# Side-chain changes in a minibinder against aspartate dehydrogenase

The target is aspartate dehydrogenase from Eisenbergiella, possibly a single domain of it.

Target sequence: MKLFRRKNEQEDHAWDGQQPAMKSSICTGETVAGFLDAGGKFQEIMLIAGEEDLAFFCRKYGLKKEEIKHIF

The site combines a positively charged stretch near the N-terminus, strands with accessible backbone, and a helix bearing charged and aromatic side chains.

Starting minibinder, 89 residues: PSEFEKKKKELLKEFKELRKEFRELYKKEPEMAEAFLLFDEYYRDLKKVKSEKQIELFREFLIEELEEADEYDAKVIKDLIKAVERILN

This is the structural model for those sequences.
Amino acid sequence: MKLFRRKNEQEDHAWDGQQPAMKSSICTGETVAGFLDAGGKFQEIMLIAGEEDLAFFCRKYGLKKEEIKHIF
Amino acid sequence: PSEFEKKKKELLKEFKELRKEFRELYKKEPEMAEAFLLFDEYYRDLKKVKSEKQIELFREFLIEELEEADEYDAKVIKDLIKAVERILN
Repeated sequence: MKLFRRKNEQEDHAWDGQQPAMKSSICTGETVAGFLDAGGKFQEIMLIAGEEDLAFFCRKYGLKKEEIKHIF
Repeated sequence: PSEFEKKKKELLKEFKELRKEFRELYKKEPEMAEAFLLFDEYYRDLKKVKSEKQIELFREFLIEELEEADEYDAKVIKDLIKAVERILN
């Protein structure tokens, strides 16, 4: 059992059609963006430390900011 | 906090500061976009670390990642390795 999983052992994931979402932690103050999978589980992609990160996320995945669901 | 907790907190902070530098880089070089996401992947990996021994294992892991990295990923991984080595010494 590996503590860290090698990048080249991971398969690319297609997020087309999955719900984009953002999640904020009250405890850490960190906000993350990602997608909800078919079972409704949040899959984290990246930190959102400000507007530039949000713009990057939207551009990379072809999203509008309004499409992003905010979850608790 | 323990000495390990201090090292881990400092290392997480250094990763985020390096991330800011690479954010400016990908604005000029779109080819860096995938490499920029590596900070977030390795940041999540670093959060899993629970001991100084595991920080040493994380360094070894990054070295393995570097061996197979393309030129864009390598820029990120080299800087992360330097940060980890500073914390361990």

Every structure and binding outcome here comes from computational prediction, not measurement. All changes are in the binder, and target residues are identified as such.

## Candidate 1

Q: What does D40P do in helix 2?

A: It is predicted to be severely damaging. D40 touches target M46 and hydrogen-bonds to the backbone of target L47, while the candidate cannot be placed reliably. Proline cannot supply that side-chain bond and may also distort the helix.

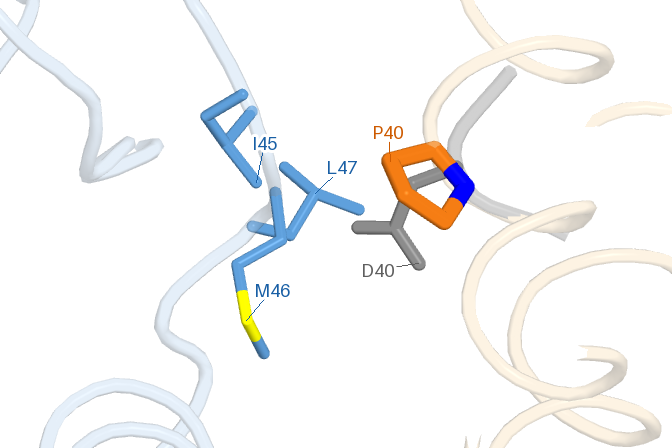
D40P overlaid on the earlier pose, with the old side chain gray, the new one orange, and target I45, M46 and L47 blue. The close-ups each come from a single predicted structure, whose polar contacts are dashed; the text goes by what most predictions agree on, which may be fewer bonds.

## Candidate 2

Q: How does L37F, in helix 2, fare?

A: It ranks far worse than the running best. L37 nestles against target M46, F56 and K60. Phenylalanine keeps these neighbours and adds target I45, so the contacts alone do not explain the drop. The ring may simply fit poorly.

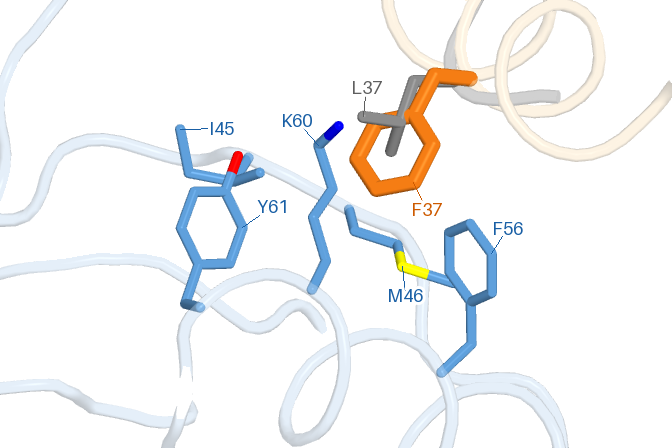
L37F with target I45, M46, F56, K60 and Y61.

## Candidate 3

Q: And L37Y?

A: Binding is predicted to weaken greatly. Leucine's fit against target M46, F56 and K60 gives way to an uncertain placement. Both aromatic replacements fare badly, suggesting that this patch prefers a smaller, aliphatic side chain.

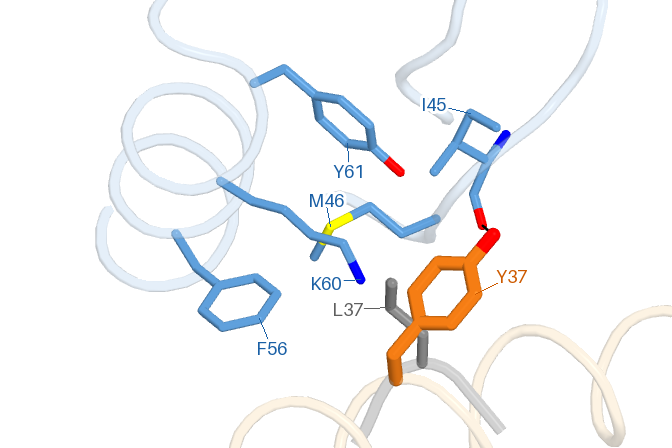
L37Y with target I45, M46, F56, K60 and Y61.

## Candidate 4

Q: What follows from combining E34I, L37F, Y43D and E68D?

A: The candidate ranks far worse, with no dependable binding arrangement. In the running best, E34 pairs with target K60, Y43 engages target E30 and L47, and E68 reaches target R6 and N8. L37F alone might suffice for the loss, though D43 could also repel target E30.

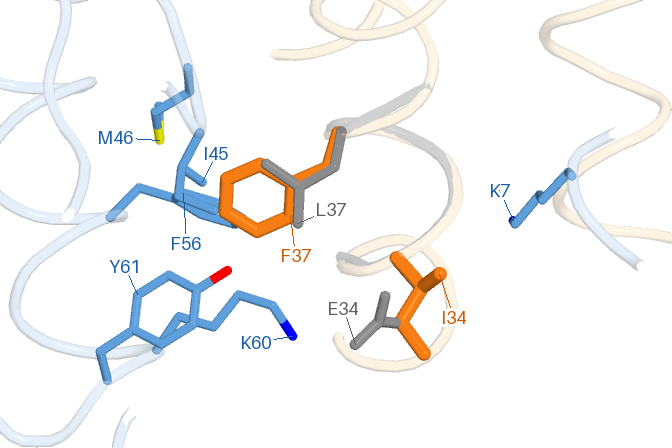
L37F and E34I overlaid on the earlier pose, near target M46, F56 and K60.

## Candidate 5

Q: What is the effect of F36V in helix 2?

A: It is predicted to be advantageous and joins the running best. Valine still touches target F56. Binder E34 gains contact with that ring as Y26 loses it, D40 settles against target L47, and E24 no longer sits near the like-charged target E52. The smaller side chain perhaps lets the helices seat more comfortably.

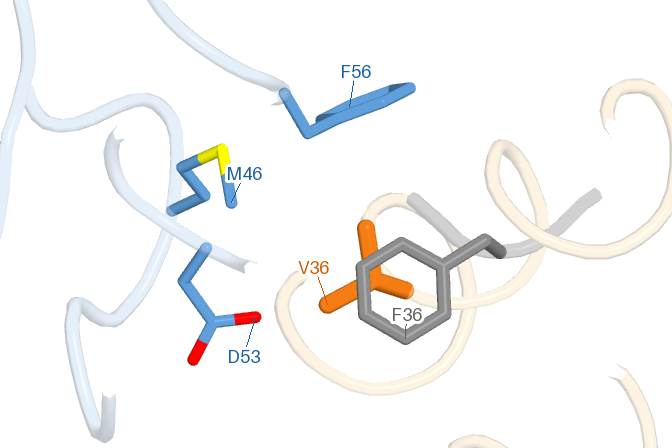
F36V with target M46, D53 and F56.

## Candidate 6

Q: How do Y43L, Q54M, F58Y and E64W fare together?

A: They are predicted to weaken binding sharply, leaving the placement unresolved. Y43L removes the hydroxyl that bonds to target E30, and E64W the charge that pairs with target R6. Q54 and F58 lie against target L3 and F4, respectively. No single change can be blamed.

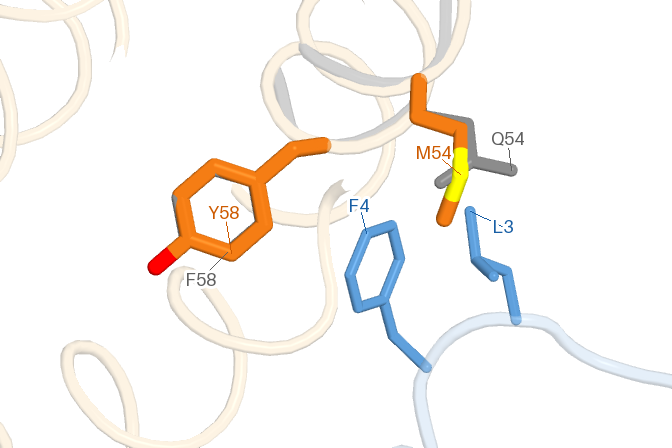
Q54M and F58Y overlaid on the earlier pose, beside target L3 and F4.

## Candidate 7

Q: What happens with D40N?

A: This candidate is predicted to bind far worse. D40 rests against target M46 and L47 and bonds to the latter's backbone, whereas asparagine yields no trustworthy complex. Their sizes are similar, so the carboxylate itself probably matters.

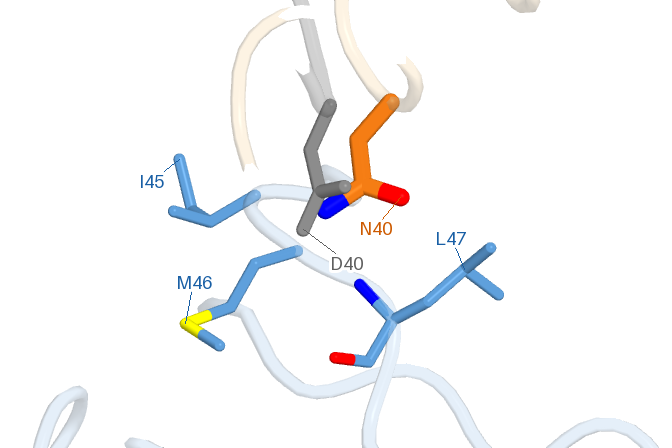
D40N with target I45, M46 and L47.

## Candidate 8

Q: What about V36F, D40N, E41L and K47A, all in helix 2?

A: The set ranks far worse and cannot be positioned with confidence. It restores the ring beside target F56, repeats D40N, and removes K47's salt bridge to target E30. E41 only grazes target Q10, and the effect of replacing it cannot be separated from the rest.

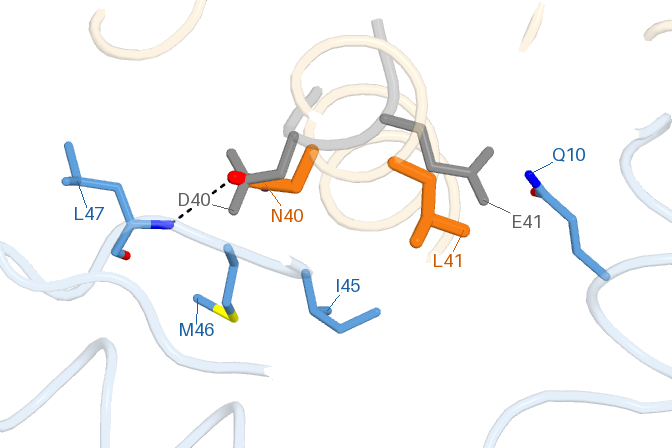
D40N and E41L with target Q10, I45, M46 and L47.

## Candidate 9

Q: Where do R23K, E34D, E41L and D45E lead?

A: They are predicted to strengthen binding, and all enter the running best. K23 in helix 1 and D34 in helix 2 keep the salt bridges to target D53 and K60, while giving up contact with target E52 and F56. Binder A33 also leaves target F56.

L41 now lies against target K7 and Q10. The longer E45 retains target F4 and reaches target R5, hydrogen-bonding to its backbone. A closer hold on the N-terminal stretch may outweigh the losses, but the credit belongs to the group.

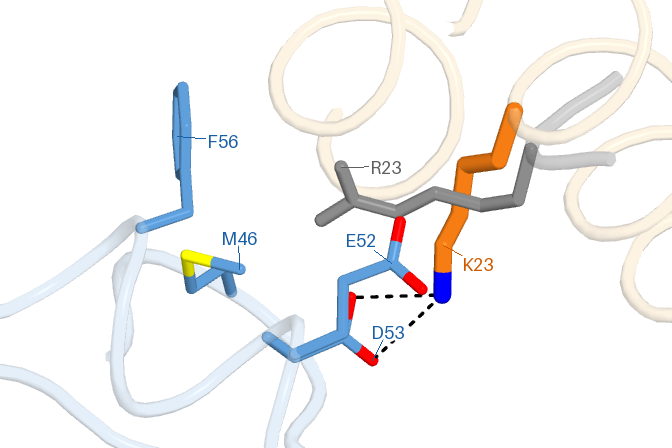
R23K with target M46, E52, D53 and F56.

## Candidate 10

Q: How does helix 2 respond to D34E, D40P, L41F and E45D?

A: The combination is predicted to be very damaging, and no reliable pose emerges. D40P, already costly alone, is the likeliest cause. The other changes lengthen the partner of target K60, put a ring where leucine meets target K7 and Q10, and shorten the side chain reaching target R5.

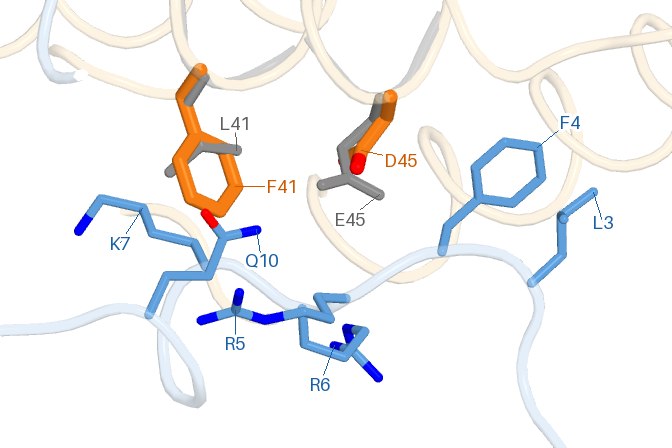
L41F and E45D overlaid on the earlier pose, near target F4, R5, K7 and Q10.

## Candidate 11

Q: What does L41K do?

A: It ranks worse. Lysine keeps leucine's contact with target Q10 but loses target K7, plausibly through charge repulsion. Further away, binder V36 loses target M46 and F56, and E24 again approaches target E52.

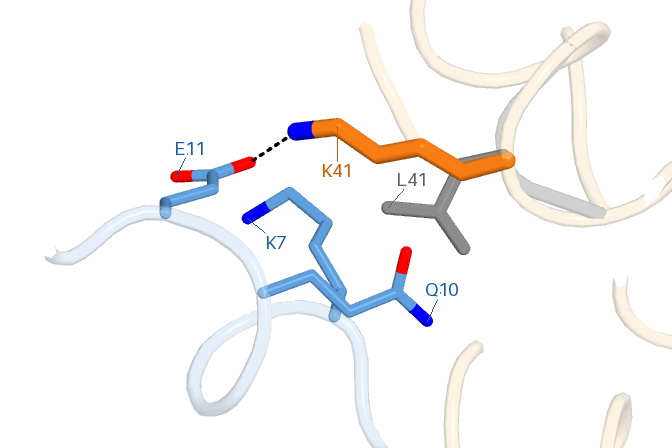
L41K with target K7, Q10 and E11.

## Candidate 12

Q: What comes of R19Y, D34W, F61Q and E65S?

A: Predicted binding is much worse, and the placement is uncertain. The changes remove the charges that pair R19, D34 and E65 with target D53, K60 and R6, respectively, along with the F61 ring that covers target F4, R5 and R6. Any of these losses could matter.

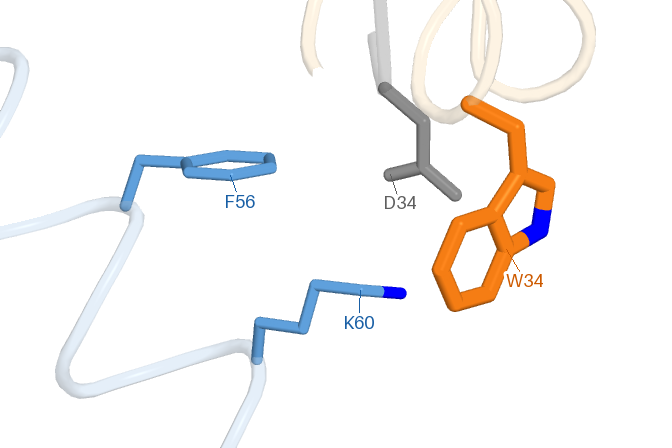
D34W overlaid on the earlier pose, beside target F56 and K60.

## Candidate 13

Q: How does F58L, in helix 3, compare with the running best?

A: It ranks far worse. Leucine still meets target F4, but V36 loses target M46 and F56 and E68 loses its hydrogen bond to target N8, although A33 regains target F56. Contact between aromatic rings may help position the whole binder.

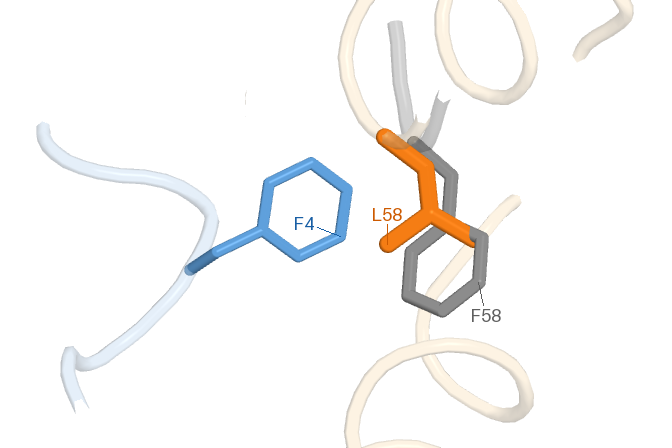
F58L with target F4.

## Candidate 14

Q: What do K23Y, Y42D, F61Q and E64M do together?

A: They are predicted to be strongly damaging, with no convincing docked arrangement. The charge facing target D53 and the ring against target F4, R5 and R6 both disappear. These may matter more than Y42, which only brushes target K7, or E64, whose hydrogen bond to target R6 uses binder backbone.

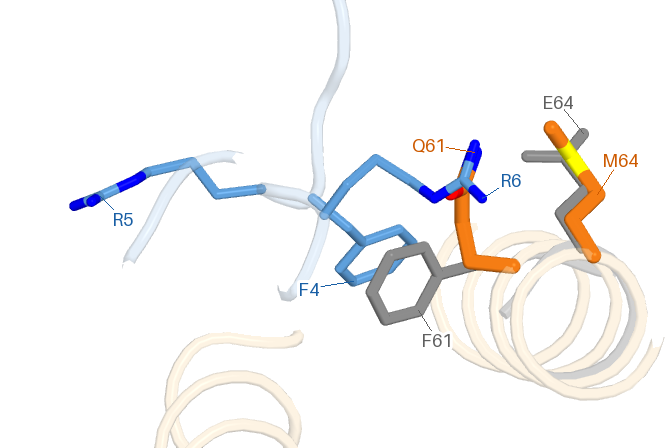
F61Q and E64M overlaid on the earlier pose, beside target F4, R5 and R6.

## Candidate 15

Q: And K23H, Y42E, Y43R and F58G?

A: This candidate ranks far worse, and its position is unresolved. It replaces K23's charged amine at target D53, the peripheral Y42 near target K7, and Y43's ring at target E30 and L47. Glycine leaves no side chain for target F4 and may loosen helix 3, though the individual effects are unknown.

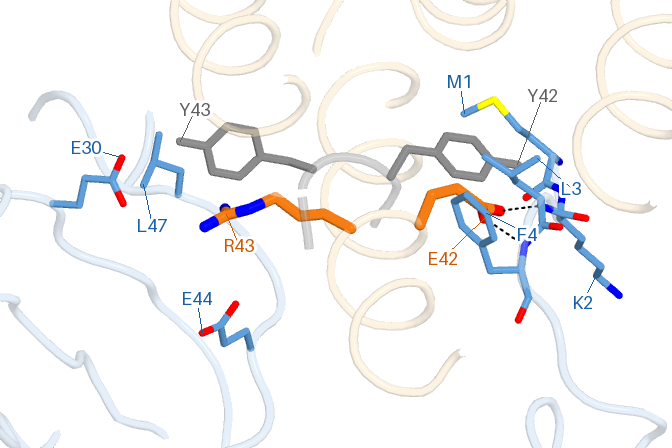
Y42E and Y43R with nearby target residues, including F4, E30, E44 and L47.

## Candidate 16

Q: What is the effect of R44L in helix 2?

A: The candidate is predicted to bind better and becomes the running best. Arginine touches target E44 and hydrogen-bonds to the backbone of target I45. Leucine gives up that bond, keeps target E44 and adds target V32, so nonpolar contact seems to suit these strands.

Binder L41 also gains contact with target R5, and E45 forms a salt bridge to it. On the other hand, K48 comes near that same positive charge, and Q54 loses target L3.

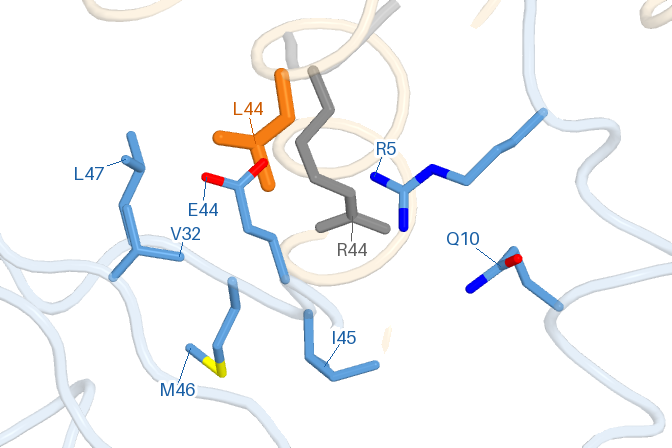
R44L with nearby target residues, including R5, V32, E44 and I45.

## Candidate 17

Q: How does E45N, in helix 2, fare?

A: It is predicted to be tolerated, ranking about the same, so the running best keeps E45. Asparagine preserves contact with target F4 and the hydrogen bond to the backbone of target R5, but loses the salt bridge and close packing with that arginine. Compensation may come from K48 no longer crowding target R5, and from K48 and Q54 touching target L3.

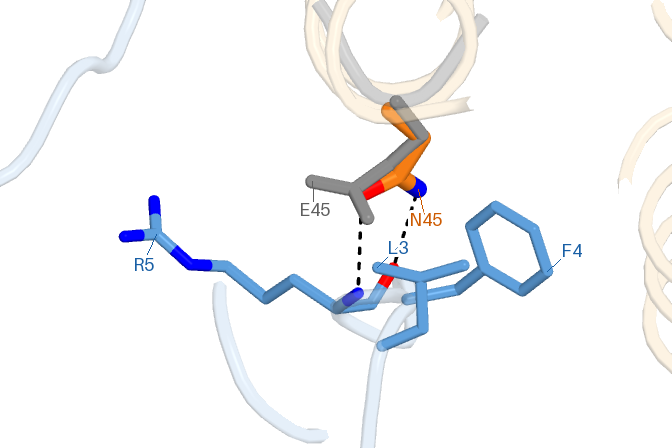
E45N with target L3, F4 and R5.

## The overall best

Candidate 16 carries R23K, E34D, F36V, E41L, R44L and D45E. It ranks far better than the start, and its interface is predicted with confidence.

Final sequence: PSEFEKKKKELLKEFKELRKEFKELYKKEPEMADAVLLFDLYYLELKKVKSEKQIELFREFLIEELEEADEYDAKVIKDLIKAVERILN

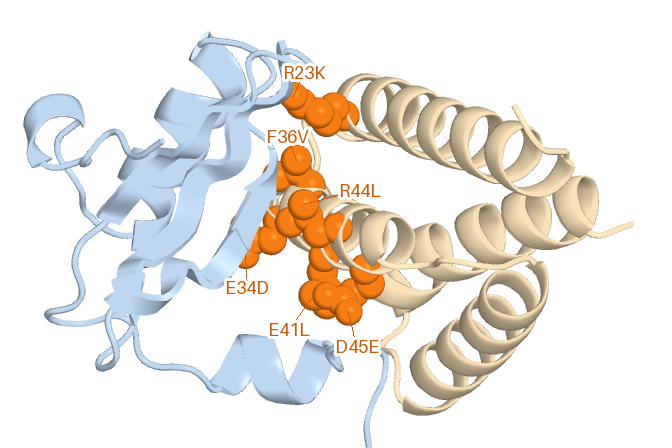
The final complex, with the target pale blue, the binder pale orange, and side chains that differ from the start as orange spheres.

## What this target wants

The predictions favor an interface centred on binder helix 2, with aspartate at 40 bonding to the backbone of target L47. Around it they favor aliphatic side chains: V36 and L37 against target M46 and F56, L41 along target R5, K7 and Q10, and L44 beside target V32. Position 45 accepts glutamate or asparagine, both of which reach the backbone of target R5.

In helix 3, phenylalanine is favored at 58 against target F4. The best design also keeps the rings of Y43 and F61, positive residues at 16, 19, 23 and 47 facing target E30 and D53, and acidic residues at 34, 65, 68 and 73 facing target K60, R6 and K7, though none of these is tested alone.

The predictions argue against proline or asparagine at binder position 40, aromatic rings at 37, phenylalanine at 36, lysine at 41 and leucine at 58.